Recognition of a Paramecium COMM domain protein by a nanobody

The target was COMM domain-containing protein 3 from Paramecium, or possibly one domain of it. The site was a largely helical surface with adjoining loops, where aromatic and polar side chains lay among lysines and acidic residues.

Target sequence: MNIQETKNIPEEVAKGLGQLAKDPFTQQNFDKLSKCVFMNLAGEENNTKILDQLNSEPLTNELFNLILLFTVQCIKLQLMEIEISTNLYDYGFDQTIVDGYIKKFTQFKQFVNDPDNAIIAANFESKIGFNYLVDVDWQQEIVVSSKYANKVYQEIYKIQLHTKSTDNKDKDIVFKCTLPQLIEINNQLGIMVKNIESSSDLKHLK

Starting nanobody: QVQLQESGGGLVQAGGSLRLSCAASGSTSSFYWMGWYRQAPGKQREFVAISNNVGNAVAGSVKGRFTISRDNAKNTVYLQMNSLEPEDTAVYYCNVYDDDTDYWGQGTQVTVSA

Computed backbone of the complex, before any changes:
Amino acid sequence: MNIQETKNIPEEVAKGLGQLAKDPFTQQNFDKLSKCVFMNLAGEENNTKILDQLNSEPLTNELFNLILLFTVQCIKLQLMEIEISTNLYDYGFDQTIVDGYIKKFTQFKQFVNDPDNAIIAANFESKIGFNYLVDVDWQQEIVVSSKYANKVYQEIYKIQLHTKSTDNKDKDIVFKCTLPQLIEINNQLGIMVKNIESSSDLKHLK
Amino acid sequence: QVQLQESGGGLVQAGGSLRLSCAASGSTSSFYWMGWYRQAPGKQREFVAISNNVGNAVAGSVKGRFTISRDNAKNTVYLQMNSLEPEDTAVYYCNVYDDDTDYWGQGTQVTVSA
Repeated sequence: MNIQETKNIPEEVAKGLGQLAKDPFTQQNFDKLSKCVFMNLAGEENNTKILDQLNSEPLTNELFNLILLFTVQCIKLQLMEIEISTNLYDYGFDQTIVDGYIKKFTQFKQFVNDPDNAIIAANFESKIGFNYLVDVDWQQEIVVSSKYANKVYQEIYKIQLHTKSTDNKDKDIVFKCTLPQLIEINNQLGIMVKNIESSSDLKHLK
Repeated sequence: QVQLQESGGGLVQAGGSLRLSCAASGSTSSFYWMGWYRQAPGKQREFVAISNNVGNAVAGSVKGRFTISRDNAKNTVYLQMNSLEPEDTAVYYCNVYDDDTDYWGQGTQVTVSA
């Protein structure tokens, strides 16, 4: 393995799964949600009904997305079953959950390895890519109220994130915030960058 | 609670055909994966074919000779085996995986003579 190649699951996915593994909701529902992930990846349209049954819980979408991202990375990195199992144990999942996940992963691999299912494999890669920030635009807006005799001034900042997916599709994300909110966003981004720079693995990639 | 009944095995000459059936009874839930595996004497159990509600897959070693199909109304999966070769001799097992439970049939013997 060359030094520039990593076989590691992205830290944000690993950390998210490790944190969620401590929650009883995760332990109770991992098997059902991982089934939904593999049904979704294989093109089964009825998987949304299972997700809808659980969708009243705030962790459902987060857990589903983390399992999906984990699964995509395992396939892209061509991890062996022992490597996948080791990661799941390290996150805090027990043998029953790990064995169930590995069974589903194996059946999915058997399904997509048949050339007749190549369209499903191609759609998998295009749907699972991360969007990358390409550019940022912003505009200050001043909100003026004349509802009362006094004017009220509020500075609003329109932020437009220009993103591009791994399949080269453009997507803009637009939001508005106040100056204190923008300062908070900047502070949180600074904390994130500091955390990333302190990781020895990421320092080697620069 | 799910019980699997395989049928259709037997003795056949090389070049011949067999059709295996596996009927699932007990739970009426629609399972996502139904499949066939086989085990030759002294060998590990190996993947033959799998089916879900979207499509089918077969192992590369039998691609073009074996076809899997299913009848969801009967909860039954079929394996059509054409152009059989002596190396296809094995016990063939039906497998259903649903709700984290792995169900296996008792197996049906397929013997291909030269």

All structures and binding outcomes described here were computational estimates, and none was measured. Numbering is sequential along each chain and follows no antibody scheme. Residues belong to the nanobody unless identified as the target's. Each design was made from and compared with the baseline, the best design up to that point.

1. D100→S and D102→W replaced two CDR3 aspartates. D100 had lain against the like-charged target D31, and D102 had formed a salt bridge with target K103. The modelled interface deteriorated sharply, leaving no reliable pose. Loss of the salt bridge was a plausible cause, although the replacements were not separated.

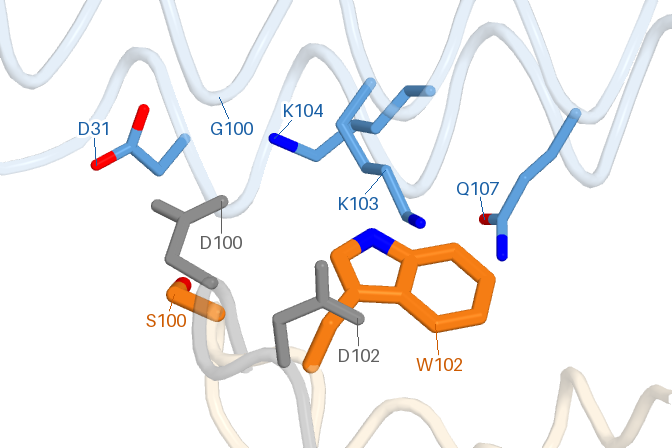
D100→S and D102→W overlaid on the baseline pose near target D31 and K103, with old side chains gray, new ones orange and target residues blue. Throughout, dashed lines are the polar contacts of just the one model drawn; the text counts only contacts that most of the models share.

2. Y97→F, D98→L and D102→Y made CDR3 less polar. Y97 had rested on target K103 and K104, while D98 and D102 had paired with target K35 and K103, respectively. Predicted binding was much weaker, and the nanobody could not be placed with confidence. Removing several polar groups may have suited this lysine-rich patch poorly.

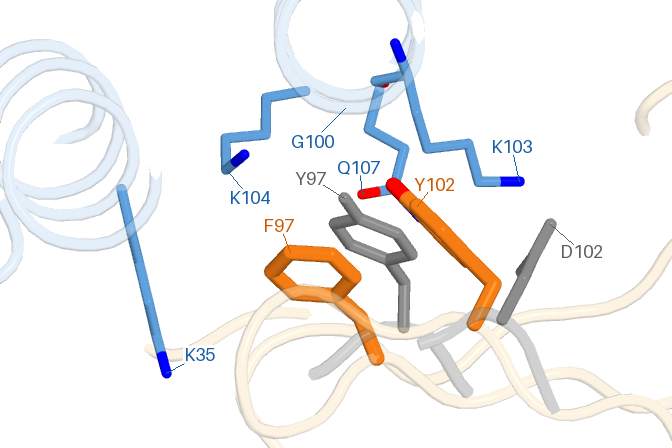
Y97→F and D102→Y overlaid on the baseline pose near target K103 and K104.

3. S29→M altered a CDR1 residue with no steady target contact, and V58→A shortened a CDR2 residue with a backbone hydrogen bond to target D114. The pair was computed to be favorable and entered the baseline. A58 kept the bond and M29 found no steady partner, so the contacts did not explain the gain.

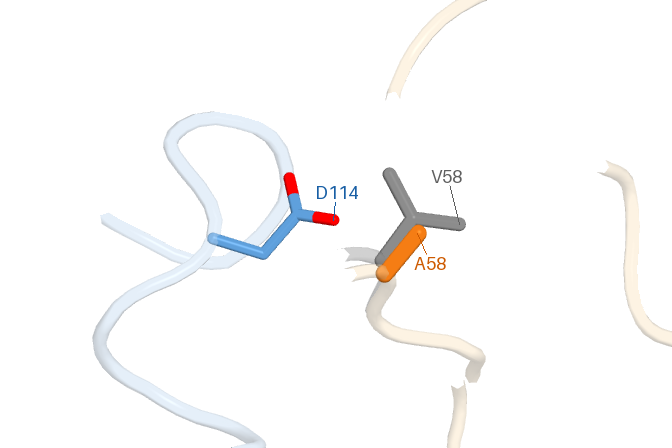
V58→A beside target D114.

4. Y32→R in CDR1 accompanied D99→K and D100→E in CDR3. In the baseline, Y32 had contacted target M39 and E44, D99 had grazed target D31, and D100 had lain against target D31 and T96. The combination was predicted to be strongly deleterious and gave no dependable pose. Arginine may have fitted poorly beside methionine, and glutamate preserved the negative charge near target D31.

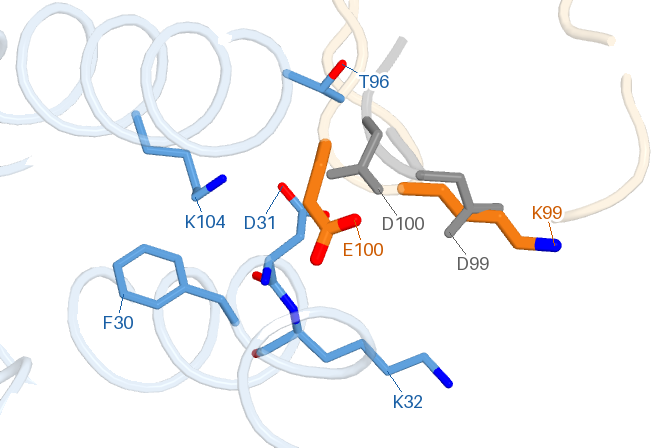
D99→K and D100→E overlaid on the baseline pose near target D31 and T96.

5. W33→L was combined with D102→W. In CDR1, W33 had covered target Q107, F108 and F111, while D102 had paired with target K103. Predicted binding weakened greatly, and the pose became uncertain. Loss of the aromatic surface, the salt bridge or both could have been responsible.

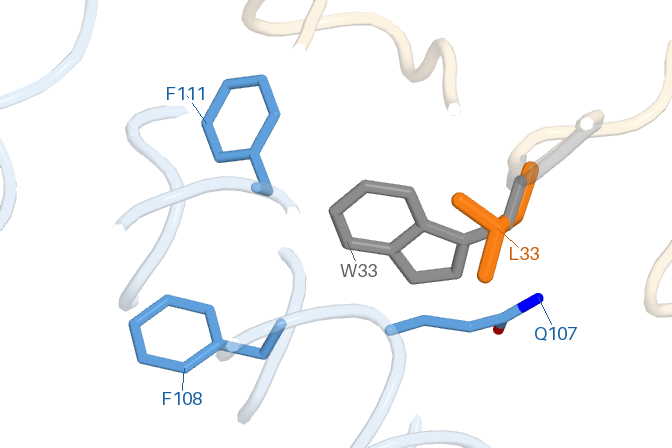
W33→L overlaid on the baseline pose near target Q107, F108 and F111.

6. W33→F, N56→T and D100→M changed one residue in each CDR. W33 had touched target Q107, F108 and F111, N56 had made a backbone hydrogen bond to target N117, and D100 had adjoined target D31 and T96. The modelled interface improved, and all three were carried forward. F33 retained target Q107 and F111, T56 kept the bond, and M100 added a backbone hydrogen bond to target D31. Nearby, Y32 exchanged target E44 for target F38 and K104, S30 gained a backbone hydrogen bond to target K35, and Y97 lost its packing against target K104. Relief of charge repulsion at position 100 was a likely contributor, though it was not isolated.

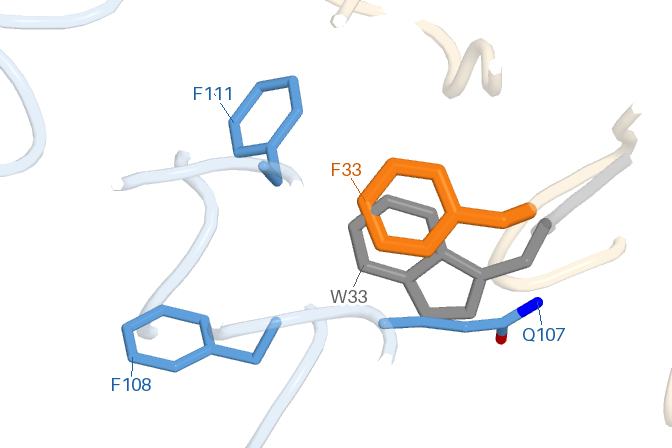
W33→F beside target Q107, F108 and F111.

7. M29→G, V54→D and T56→N were made together. M29 had brushed target K35, V54 in CDR2 had rested on target G43 and E44, and T56 had held the backbone bond to target N117. The design was computed to be highly unfavorable, with no reliable pose. An aspartate beside target E44 may have introduced repulsion.

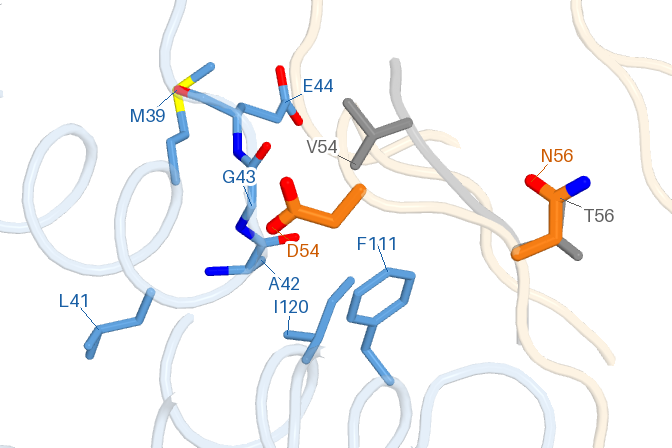
V54→D and T56→N overlaid on the baseline pose near target G43, E44 and F111.

8. Y32→F, I50→F and V54→F introduced three phenylalanines. Y32 had touched target F38, M39 and K104, hydrogen-bonding to the backbone of the last. I50 in CDR2 had met target Q107 and F111, and V54 had met target G43 and E44. The set was predicted to impair binding severely, and no pose was secure. The rings at 50 and 54 may have been too bulky.

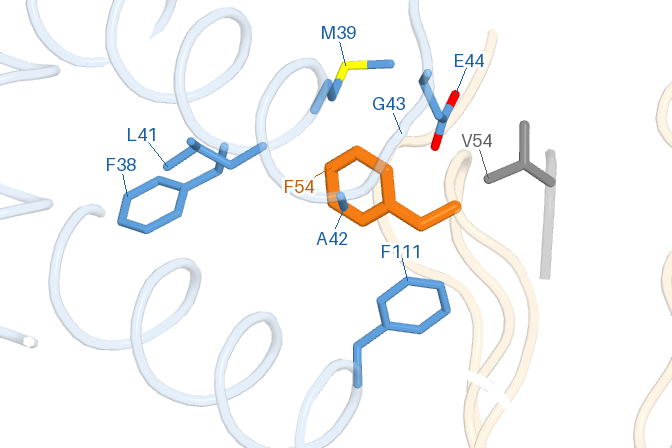
V54→F overlaid on the baseline pose near target A42, G43 and E44.

9. S30→R, F33→I and V54→A replaced residues that had, respectively, made a backbone hydrogen bond to target K35, covered target Q107 and F111, and touched target G43 and E44. The modelled interface deteriorated greatly, and new contacts could not be assigned. Smaller side chains at 33 and 54 may have left too little packing.

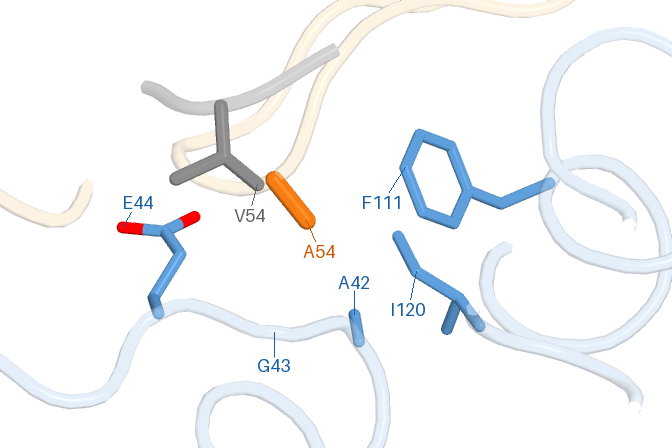
V54→A overlaid on the baseline pose near target G43 and E44.

10. Y32→A was joined by N52→R and A58→S in CDR2. Y32 had engaged target F38, M39 and K104, N52 had hydrogen-bonded to target E44 and touched target F111, and A58 had held the backbone bond to target D114. Predicted binding was far weaker, without a trustworthy pose. A gap at 32 or crowding at 52 was a possible cause.

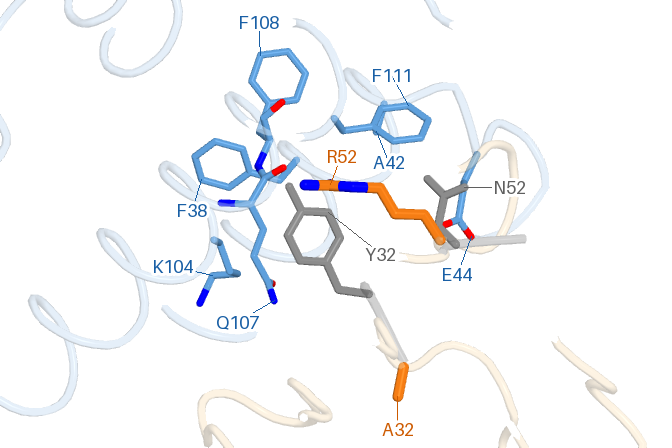
Y32→A and N52→R overlaid on the baseline pose near target F38, E44 and F111.

11. Y32→F alone removed the hydroxyl from a residue that had lain against target F38, M39 and K104 and bonded to that lysine's backbone. It was predicted to be beneficial and joined the baseline. F32 contacted target F38, M39, A42 and E44, and F33 reached target F108. N53 gained a backbone hydrogen bond to target E44 and N95 a hydrogen bond to target Q107, while Y97 lost packing against target D31. The nonpolar ring probably settled better into this largely hydrophobic patch, which implicated the other two replacements in design 8.

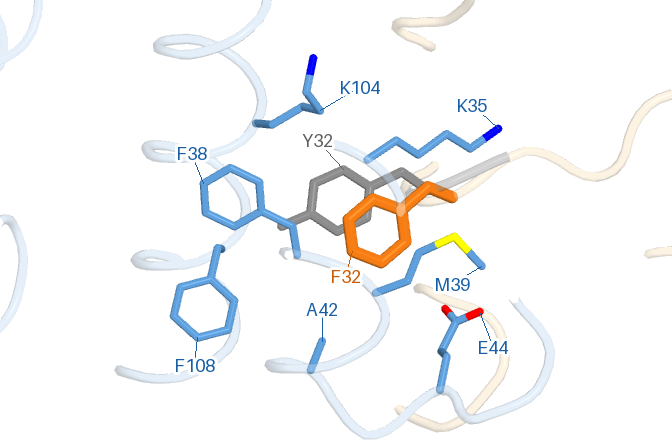
Y32→F beside target F38, M39, A42, E44 and K104.

12. F33→L replaced the ring that had spanned target Q107, F108 and F111. The replacement was computed to be strongly unfavorable. L33 touched only target Q107, and losses elsewhere included the hydrogen bond from framework Y37 to target Q110. Hydrophobicity alone seemed insufficient, since leucine lacked the reach and flat face of an aromatic ring.

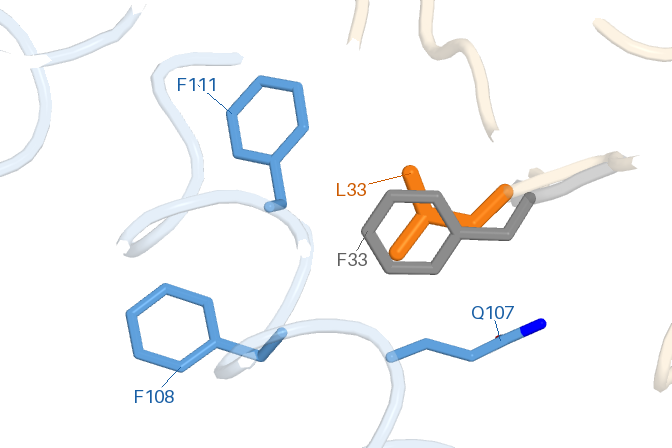
F33→L beside target Q107, F108 and F111.

13. D102→W alone replaced the aspartate that had lain against target K103 in a salt bridge. Predicted binding became much weaker, with no credible pose. Lost charge pairing, added bulk or both were likely responsible, and this replacement could have sufficed to explain designs 1 and 5.

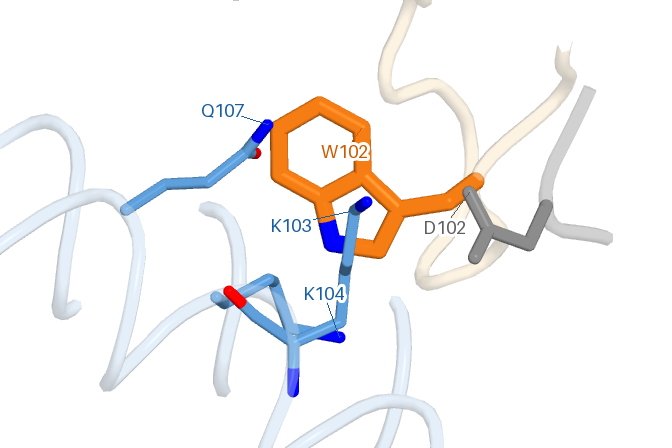
D102→W overlaid on the baseline pose near target K103, K104 and Q107.

14. D98→Y replaced the aspartate that had formed a salt bridge with target K35. It was predicted to be about neutral and was not retained. Y98 had no steady partner, while Y97 regained packing against target D31. This salt bridge apparently contributed little, or its loss was offset.

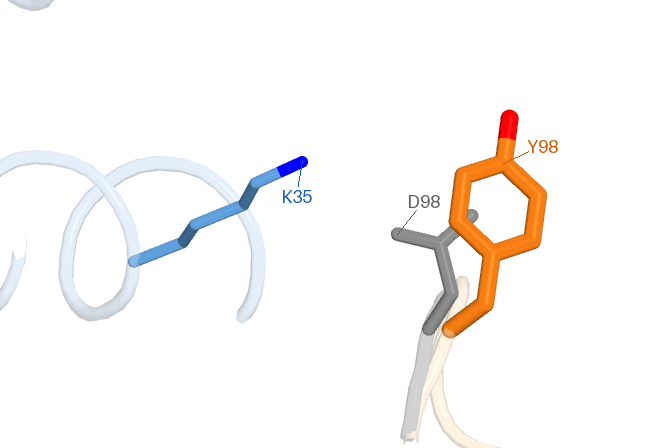
D98→Y beside target K35.

15. N53→Y and G55→D in CDR2 accompanied Y97→L. N53 had hydrogen-bonded to target E44, G55 had grazed target F111, and Y97 had bonded to target D31 while resting on target G100, K103 and K104. The design was predicted to be severely deleterious, and its pose was unresolved. Lost hydrogen bonds and aromatic packing may both have contributed.

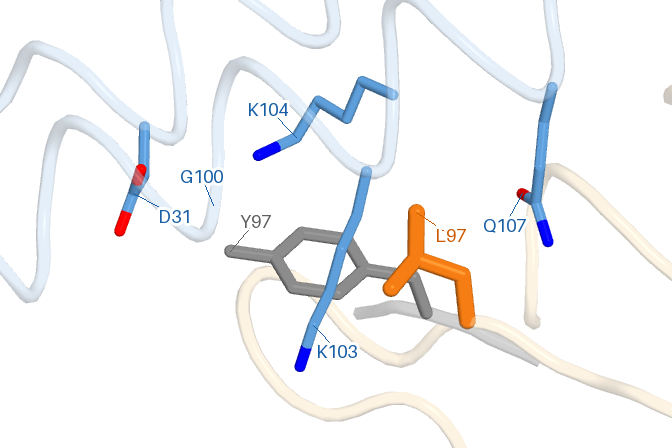
Y97→L with target D31, G100, K103 and K104.

16. Y97→R exchanged the same tyrosine, lodged among target D31, G100, K103 and K104, for a cation. The modelled interface deteriorated markedly, with no dependable placement. Repulsion by the two lysines and loss of the ring probably outweighed any attraction to the aspartate.

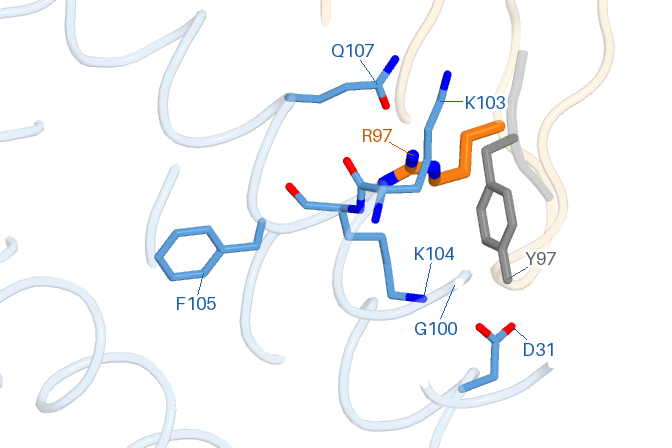
Y97→R overlaid on the baseline pose near target D31, K103 and K104.

17. G55→M and M100→N replaced a glycine that had skimmed target F111 and a methionine that had engaged target D31 and T96. The pair was predicted to impair binding greatly. M55 reached target A42, F111 and I120, but F32 lost target A42 and E44, and F33 lost target F108. N100 kept both neighbors without the backbone hydrogen bond. M55 may have displaced the aromatic pair, although neither replacement was tested alone.

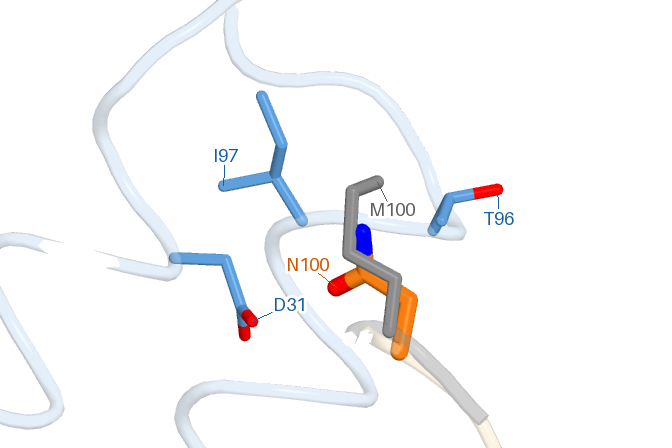
M100→N beside target D31, T96 and I97.

18. S30→F and F32→E altered CDR1, where S30 had lightly touched target K35 and F32 had covered target F38, M39, A42 and E44. Predicted binding was weaker. F30 met target M39 and made a backbone hydrogen bond to target K35, but E32 packed only against target M39 and lay near the like-charged target E44. The losses at 32 probably exceeded any gain at 30.

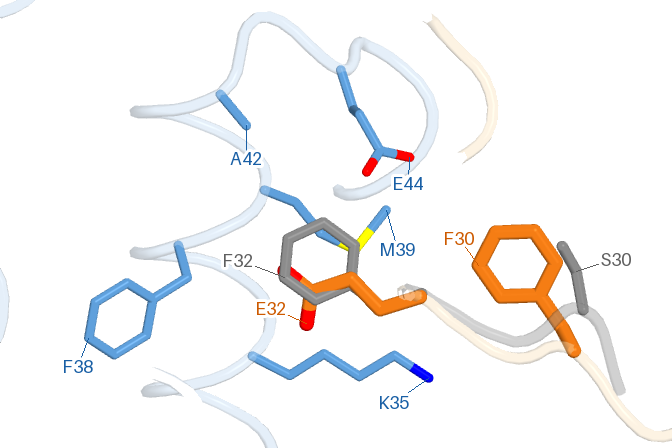
S30→F and F32→E beside target K35, F38, M39 and E44.

The best design overall was design 11, which carried S29→M, Y32→F, W33→F, N56→T, V58→A and D100→M. Its interface was modelled with confidence, and its predicted binding was much stronger than that of the starting nanobody.

Final nanobody: QVQLQESGGGLVQAGGSLRLSCAASGSTMSFFFMGWYRQAPGKQREFVAISNNVGTAAAGSVKGRFTISRDNAKNTVYLQMNSLEPEDTAVYYCNVYDDMTDYWGQGTQVTVSA

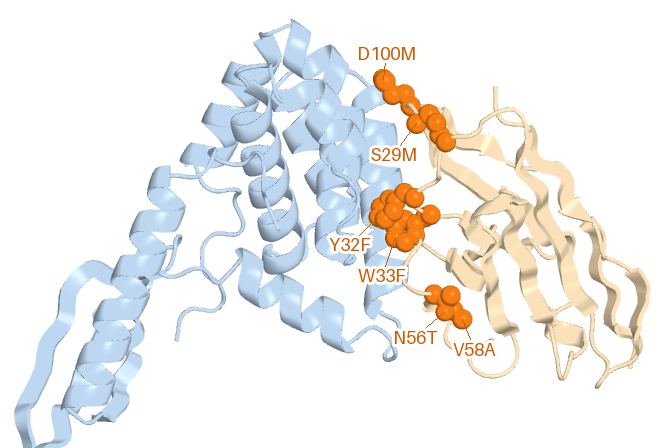
The final complex, with the target pale blue, the nanobody pale orange and side chains that differ from the start as orange spheres.

The predictions favored a binder centered on two aromatic rings, at 32 against target F38, M39 and A42, and at 33 against target Q107, F108 and F111. In single replacements, phenylalanine was preferred to tyrosine at 32 and to leucine at 33. In CDR3 they favored Y97 along target K103 and K104 and D102 paired with target K103, whereas D98 was replaceable by tyrosine. Uncharged M100 beside target D31 and compact CDR2 residues such as I50, V54 and G55 were supported only by combined replacements. Backbone hydrogen bonds from 56 and 58, together with framework contacts from Y37, F47 and K63, extended the modelled interface. The changes to avoid were loss of either central ring, arginine at 97, tryptophan at 102 and, less certainly, added bulk in CDR2 or an acidic side chain facing target E44.